Scientist: How does a small helical binder cover a surface where greasy side chains lie among serines and charged groups, without burying polar atoms unpartnered? The target is a PIN domain-containing protein from Dyadobacter.

Its sequence: MRYFLDTNILLAYLRKHNLVNTLQKYFEDEGGVSQMFTSAVCMAELTSIGIQNNWGEQKMKALNSIEESVLIIKELKKPIIQRYAEIDAFSQDRLPKKPLKCSARNMGKNDLWIAATASVLSATLVTTDKDFDHLNKEFLNVTRFDLN

The starting 77-residue minibinder: ELTLEERIERGERAYRVFHRRYFRFYFRFFDDDDDDDDDDDEDGDEAEEEFQAFKRQFRPIQRALRKLYEEFIDLAQ

Folding the sequences together gives this model.
Amino acid sequence: MRYFLDTNILLAYLRKHNLVNTLQKYFEDEGGVSQMFTSAVCMAELTSIGIQNNWGEQKMKALNSIEESVLIIKELKKPIIQRYAEIDAFSQDRLPKKPLKCSARNMGKNDLWIAATASVLSATLVTTDKDFDHLNKEFLNVTRFDLN
Amino acid sequence: ELTLEERIERGERAYRVFHRRYFRFYFRFFDDDDDDDDDDDEDGDEAEEEFQAFKRQFRPIQRALRKLYEEFIDLAQ
């Protein structure tokens, strides 16, 4: 299975949050990970968190080394742009071929880019954010974990 | 001649080995919540050398996979 990790999932790994134990069991139960992805959007959010929390040299080194273990999608290619527009229209109940079955919403811009990228890659989005729930099995598979 | 999907699958097999053995190793730098980052942990040197040696072999595979996924994205519907 291919997986796309959002910002909070990556942050959980960087901080050794208790969620990591749950994530590791989840990945083991799926029979191994074919590829891990994230995006430049998620890396920007992580970098901002590091700056705001005054992370030292070693923590920033760990952040900068994510690309050695996770493939970072850095370019917003035309298929991703098209998918962004489709997901946005769907979420607002304005995609005629694919009616929305819940309350219409305006997704956050970063969330749209994240979902579009994961969808185009045929990757399961791993997230802690409920704002992707309406997309599950419509544009991509979403596995959501609680941070608690 | 291999299809794009078959070429990706070959690289994904190598990634599965990496994920199983080394992925968690990479995130170990946040284990210690102390702000002091100049402590020299001699117990970690051998594991770090093994990881660096693996990275040198794995980097070409990752670069190839990146190009394949870029092509995969270009062909997405």
């Amino acid at each position: 299975m291919r997986y796309f990790l959002d910002t909070n999932i990556l942050l959980a790994y960087l901080r050794k949050h208790n969620l990591v134990n749950t994530l590791q069991k989840y990945f083991e139960d799926e029979g191994g990970v074919s590829q891990m992805f994230t995006s430049a959007v998620c890396m920007a959010e992580l970098t901002s968190i590091g700056i705001q929390n005054n992370w030292g040299e070693q923590k920033m080194k760990a952040l900068n080394s994510i690309e050695e273990s996770v493939l970072i999608i850095k370019e917003l290619k035309k298929p991703i742009i098209q998918r962004y527009a489709e997901i946005d229209a769907f979420s607002q109940d304005r995609l005629p071929k694919k009616p929305l079955k819940c309350s219409a919403r305006n997704m956050g811009k970063n969330d749209l880019w994240i979902a579009a990228t994961a969808s185009v890659l045929s990757a399961t989005l791993v997230t802690t954010d409920k704002d992707f729930d309406h997309l599950n099995k419509e544009f991509l598979n979403v596995t959501r974990f609680d941070l608690n | 001649e291999l299809t794009l999907e078959e070429r990706i699958e070959r690289g994904e097999r190598a990634y599965r080995v990496f994920h199983r053995r080394y992925f968690r190793f990479y995130f170990r730098f946040f284990d210690d919540d102390d702000d002091d980052d100049d402590d020299d942990d001699e117990d970690g040197d051998e594991a770090e050398e093994e990881f660096q040696a693996f990275k040198r072999q794995f980097r070409p595979i990752q670069r190839a996979l990146r190009k394949l996924y870029e092509e995969f994205i270009d062909l997405a519907q």

Colleague: The binder's first helix lays aromatic rings across target Y13, M36 and S69, while its E12 pairs with target R2. The second helix covers target F37, L71 and L121. All structures and changes in binding here are predicted, not measured.

Scientist: Each mutant alters the running best binder, initially that starting design. What does H19W/D37I do?

Colleague: It ties with the start in silico. In the first helix, W19 keeps histidine's contacts with target V33 and M36 but loses target F27. Binder loop position 37 makes no lasting contact with either side chain.

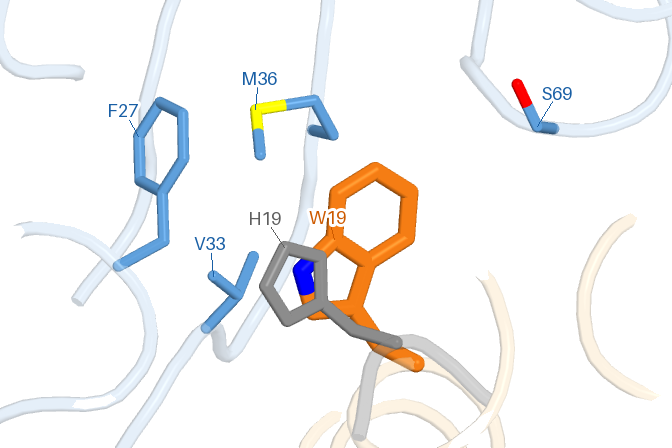
H19W, with the old side chain gray, the new one orange, and target F27, V33, M36 and S69 blue. Only one of the repeated predictions is pictured each time, with dashes for its possible hydrogen bonds; only those that persist from model to model count as bonds in the text.

Scientist: And F18H/F30M/Y69W?

Colleague: Level by the score. H18 lets go of target S69, and M30 keeps only target A62 from phenylalanine's broad patch. In the second helix, W69 trades packing against target L71 for a hydrogen bond to target Q35, perhaps offsetting those losses.

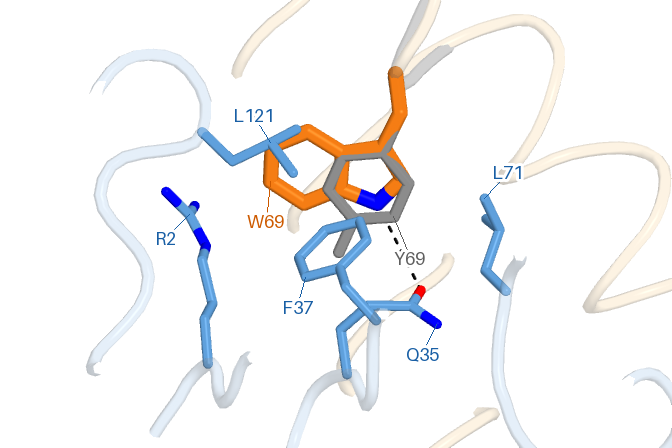
Y69W beside target R2, Q35, F37 and L71.

Scientist: What about R16F/F23V/Y26S?

Colleague: That mutant underperforms in silico. V23 loses the ring's contacts with target Y13, M36, S69 and V70, and S26 no longer hydrogen-bonds to target S65. F16 gains target G32 but gives up the bond to target S34. The binder shifts, plausibly because valine and serine cannot fill the space the rings leave.

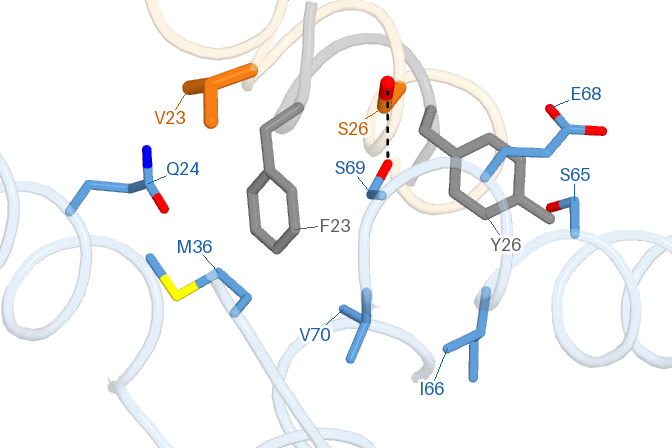
Y26S and F23V near target M36, S65, S69 and V70.

Scientist: How does F18Y/H19F fare?

Colleague: It matches the running best by the score. Y18 still rests on target S69, and F19 covers target F27, V33 and M36 as histidine does. Apparently histidine's polar nitrogens are dispensable here.

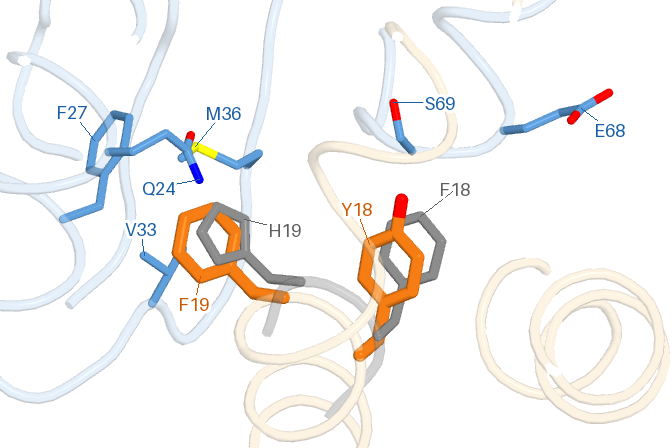
H19F and F18Y with target F27, V33, M36 and S69.

Scientist: And H19G/F23N?

Colleague: Far inferior by the score. Neither new residue holds the hydrophobic patch around target M36, the binder moves, and its Y15 loses a hydrogen bond to the backbone of target S69. Removing rings a helical turn apart probably leaves too little nonpolar surface.

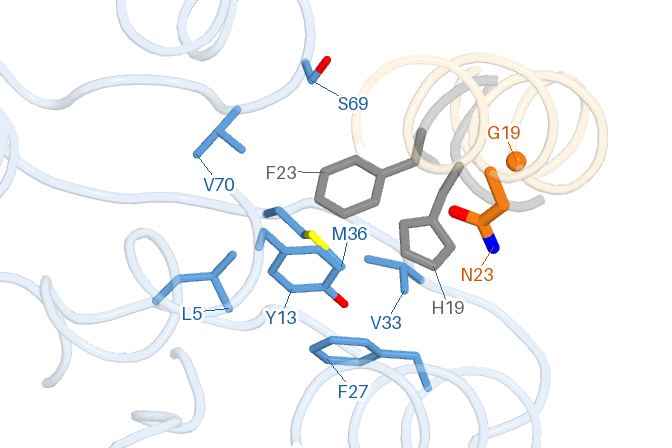
F23N and H19G facing target Y13, F27, V33 and M36.

Scientist: What happens with E12Q/D37S/L65F?

Colleague: It underperforms in silico. Q12 stays against target S34 but, being neutral, forfeits the salt bridge to target R2. S37 remains off the interface, and F65, like leucine, only grazes the target. The missing charge is the likeliest cause, though it isn't isolated.

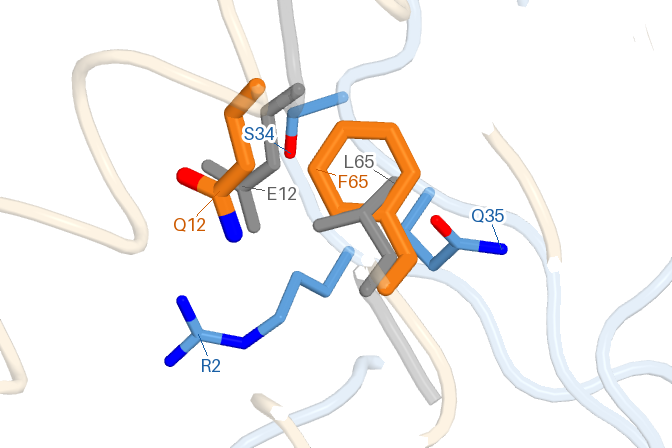
E12Q and L65F near target R2, S34 and Q35.

Scientist: And L65Q/Y69F?

Colleague: This pair outperforms the start in silico and becomes the running best. In the second helix, Q65 hydrogen-bonds to target Q35, which leucine merely brushes. F69 keeps target R2, Q35 and F37, though not L71, and binder F27 gains target V20 and Q24. Pairing amide with amide may help, but the substitutions share the credit.

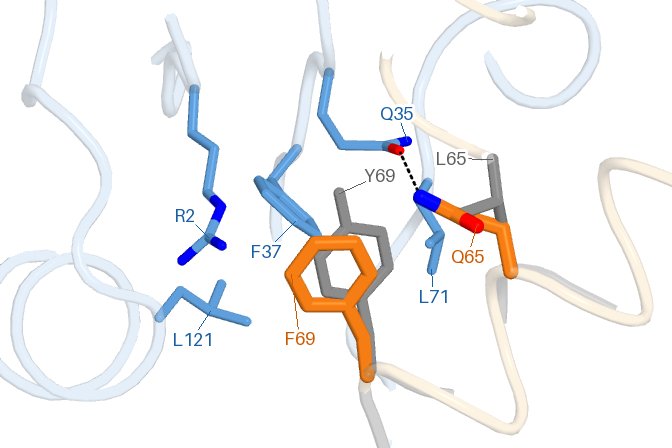
Y69F and L65Q beside target R2, Q35, F37 and L71.

Scientist: On that background, what does F30Y/R66D/F69Y give?

Colleague: A draw by the score. Y30 adds hydrogen bonds to target S65 and the backbone of target K61, and Y69 bonds to target R2. However, D66 loses arginine's bond to the backbone of target I72, and Q65 loses its bond to target Q35. Gains and losses may cancel.

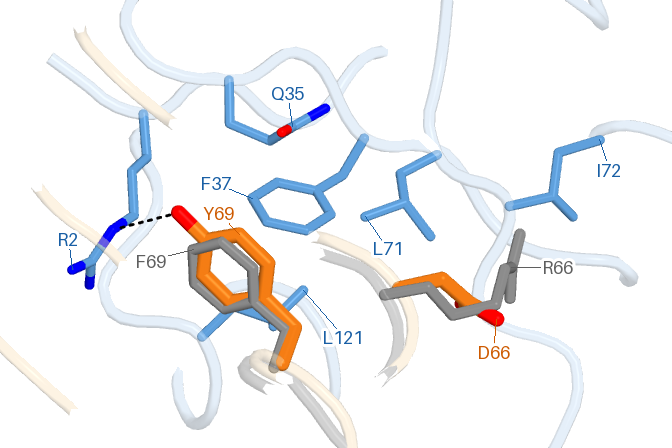
F69Y and R66D with target R2, Q35, L71 and I72.

Scientist: How about E12H/R16K/D31Q?

Colleague: It underperforms by a wide margin in silico. H12 hydrogen-bonds to target Q35 but loses the salt bridge to target R2. Binder K16 keeps target V33 without S34, and Q31 skims target K16 as aspartate does. A new hydrogen bond seems a poor replacement for the charge pair.

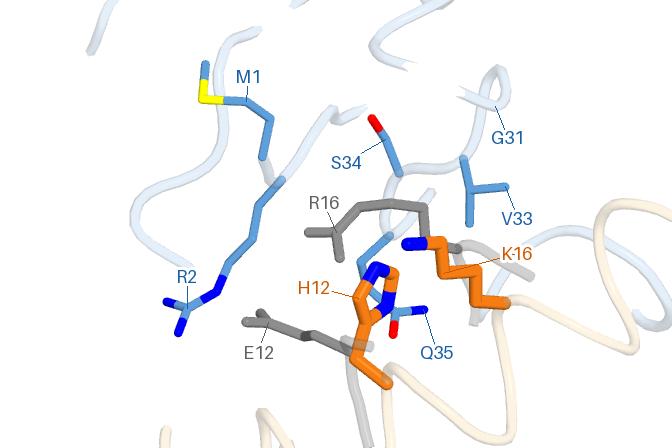
E12H and R16K near target R2, V33, S34 and Q35.

Scientist: And Q62H/I73Y?

Colleague: By the score, it is far inferior. Binder I73 nestles among target I73, K77, I80, V120 and L121, whereas tyrosine keeps only V120 and L121. H62 moves its backbone partner from target E68 to E67 and adds packing, and the binder repositions. The ring may fit that aliphatic patch badly, although histidine could also be responsible.

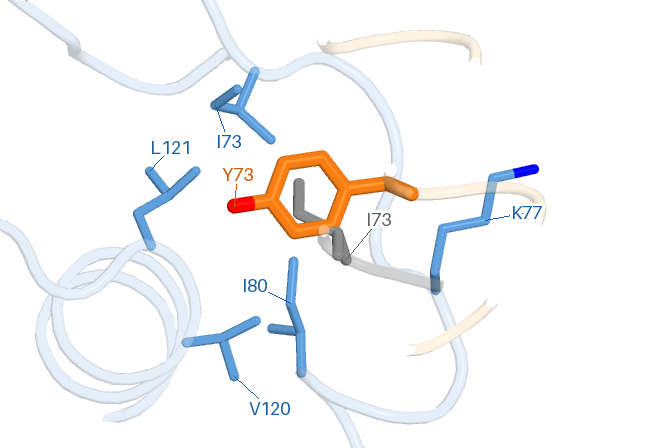
Binder I73Y among target I73, K77, I80, V120 and L121.

Scientist: What comes of H19T/F27W/F30Y?

Colleague: No real change in silico. T19 leaves target M36 and S69 but bonds to the backbone of target V33. W27 keeps target Y13 and exchanges target V20 and Q24 for I66, while Y30 disengages. The contacts don't readily explain why that costs so little.

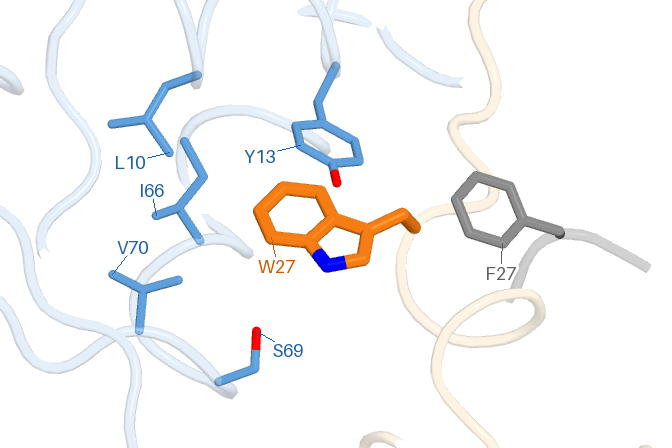
F27W near target Y13 and I66, with the old binder overlaid on the new pose.

Scientist: And R16K/Y22F/D39R?

Colleague: It is superior by the score, so all three carry forward. Binder K16 leaves target S34, lies against target G32 and V33, and bonds to the backbone of target G31. F22 sheds tyrosine's hydrogen bonds to target S65 and E68 and sits against target S65 and S69. Loop position 39 stays out of contact. Lysine's amine may suit that target loop, but R16K also occurs in the much poorer E12H mutant, so it guarantees nothing.

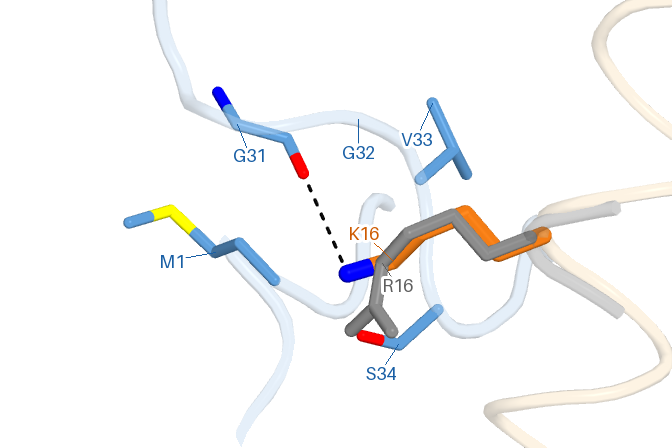
R16K beside target G31, G32, V33 and S34.

Scientist: From there, what does R59Q/A76G do?

Colleague: It underperforms the running best in silico. Q59 loses the second helix's arginine salt bridge to target E68. Near the binder's end, G76 drops alanine's faint touch on target V120. Either the lost charge or glycine's flexibility could matter.

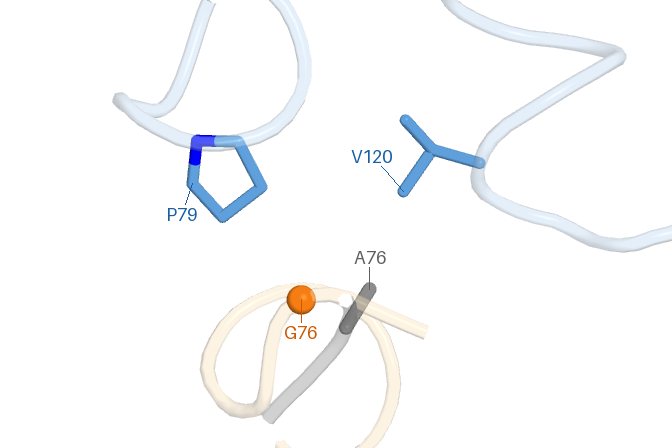
A76G near target P79 and V120.

Scientist: And E12R/R20K?

Colleague: Far inferior by the score, and with no reliable placement on the target, the new contacts are unknown. In the running best, E12 pairs with target R2 and R20 hardly reaches target G32. Arginine at position 12 would presumably set one positive charge against another.

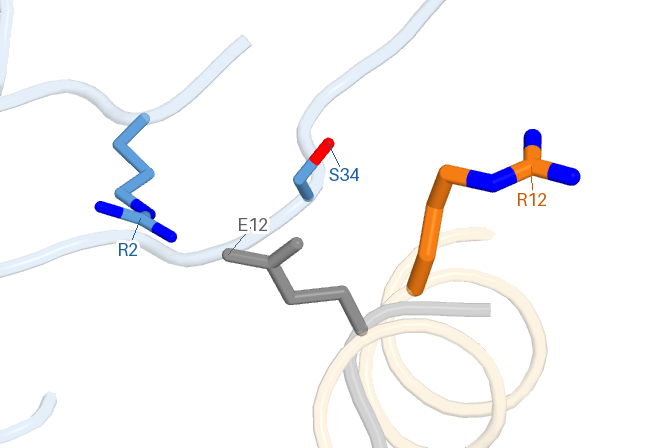
E12R by target R2 and S34, with the mutant overlaid on the earlier design's pose.

Scientist: How does E12H/K55H/Q62L compare?

Colleague: It underperforms heavily in silico. H12 and H55 lose the salt bridges to target R2 and E68, respectively. L62 lies along target E68 through L71, but cannot make glutamine's hydrogen bonds to target Q35 and the nearby backbone. Extra greasy contact apparently does not repay those polar losses.

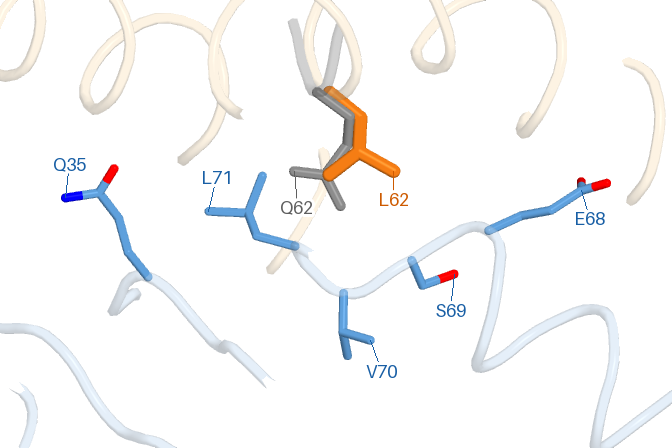
Q62L with target Q35, E68, S69, V70 and L71.

Scientist: What about I8L/Y26F?

Colleague: The result is inferior by the score. Without the hydroxyl, F26 cannot bond to the backbone of target Y13. It still touches that residue but moves from target A62 and I66 to M36 and S69. Position 8 only brushes target R2 either way, so I suspect the hydroxyl helps position the ring.

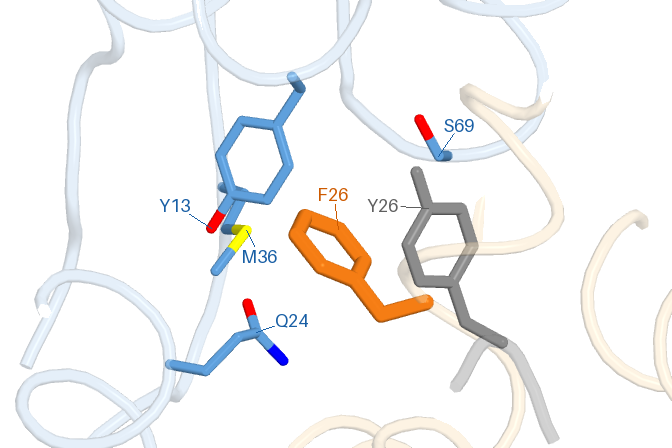
Y26F near target Y13, M36 and S69, with the old binder overlaid on the new pose.

Scientist: And F30Y/F69Y?

Colleague: It holds even in silico. Y30 leaves target Q58 and gains hydrogen bonds to target S65 and the backbones of target K16 and K61. Y69 adds target L121 to phenylalanine's contacts. Meanwhile binder Q62 and Q65 lose their bonds to target Q35, which may erase any benefit.

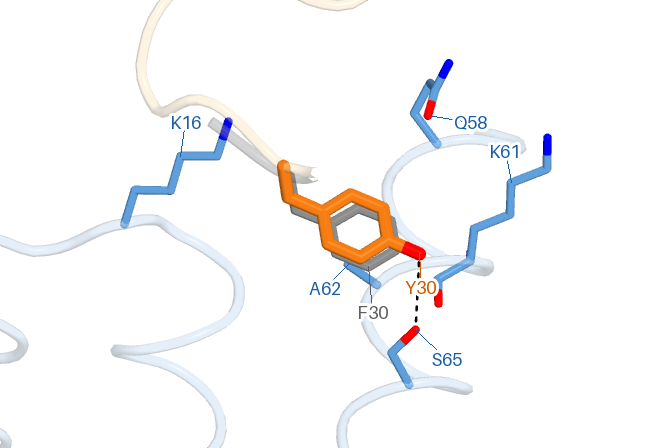
F30Y among target K16, Q58, K61, A62 and S65.

Scientist: What does Y26W/Q57R do?

Colleague: In silico, it underperforms. W26 hydrogen-bonds to target S65 instead of the backbone of target Y13, and trades target I66 for L14. Position 57 has no lasting contact before or after. Binder Y15 also slips off target V33 and M36, a possible cost of accommodating the larger ring.

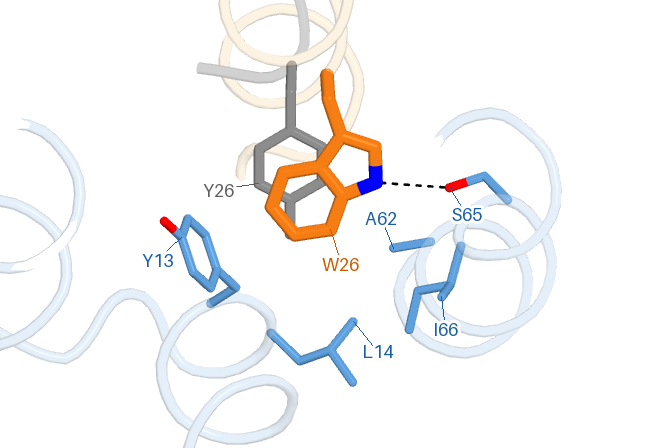
Y26W beside target Y13, L14, A62 and S65.

Scientist: And F23M/Y26W?

Colleague: This mutant outperforms the running best in silico and replaces it. M23 keeps target Y13 but releases target Q24. W26 also rests on target Y13, leaves target A62 and I66, and again bonds to target S65. Binder R20 gains a salt bridge to target E28. Flexible methionine may make room for tryptophan, though the absence of Q57R also distinguishes this mutant from the previous one.

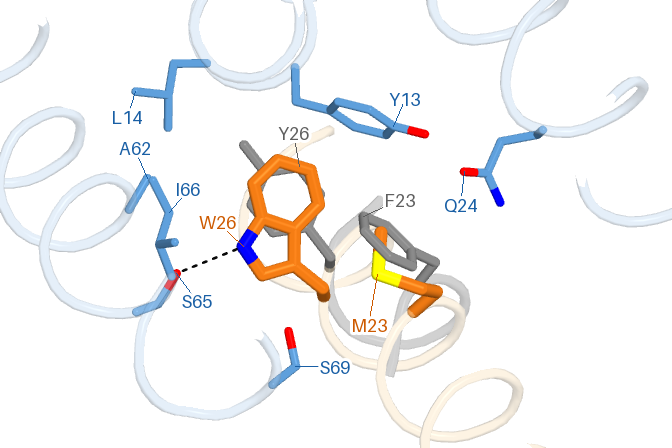
Y26W and F23M with target Y13, Q24, A62 and S65.

Scientist: Which design is best overall?

Colleague: That one, carrying R16K/Y22F/F23M/Y26W/D39R/L65Q/Y69F. It is far superior to the start by the score, and its interface is confidently predicted.

Its sequence: ELTLEERIERGERAYKVFHRRFMRFWFRFFDDDDDDDDRDDEDGDEAEEEFQAFKRQFRPIQRAQRKLFEEFIDLAQ

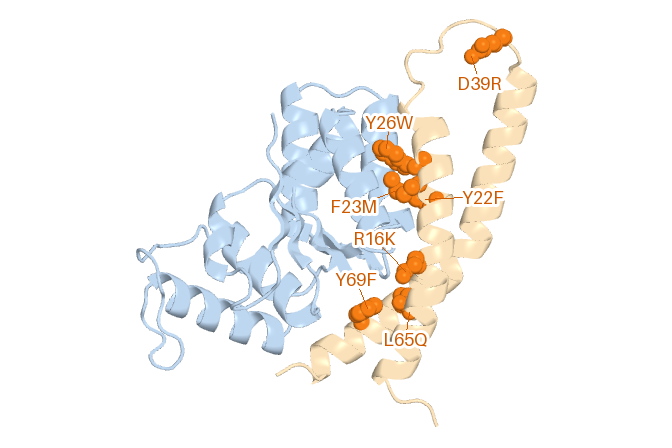
The final complex, with the target pale blue, the binder pale orange and side chains that differ from the start as orange spheres.

Scientist: So what does this target want from a binder?

Colleague: The predictions favor hydrophobic cover with matched polar partners, though every substitution comes with others, so individual roles are inferred. The most consistent preference is for glutamate at binder position 12, opposite target R2. Along the first helix they favor Y15 against target V33 through Q35, a sizeable nonpolar residue at 23, and a ring that can donate a hydrogen bond at 26, best as M23 with W26 over target Y13. Binder positions 18, 19 and 30 are more forgiving.

On the second helix, they favor glutamines at 62 and 65 to meet the target backbone and target Q35, an aromatic at 69 over target F37, isoleucine at 73 against target V120 and L121, and positive charge near target E68. They argue against neutralizing or reversing the charge at 12, putting small residues at 23, placing serine or phenylalanine at 26, combining histidine at 62 with tyrosine at 73, and giving up salt bridges for packing alone.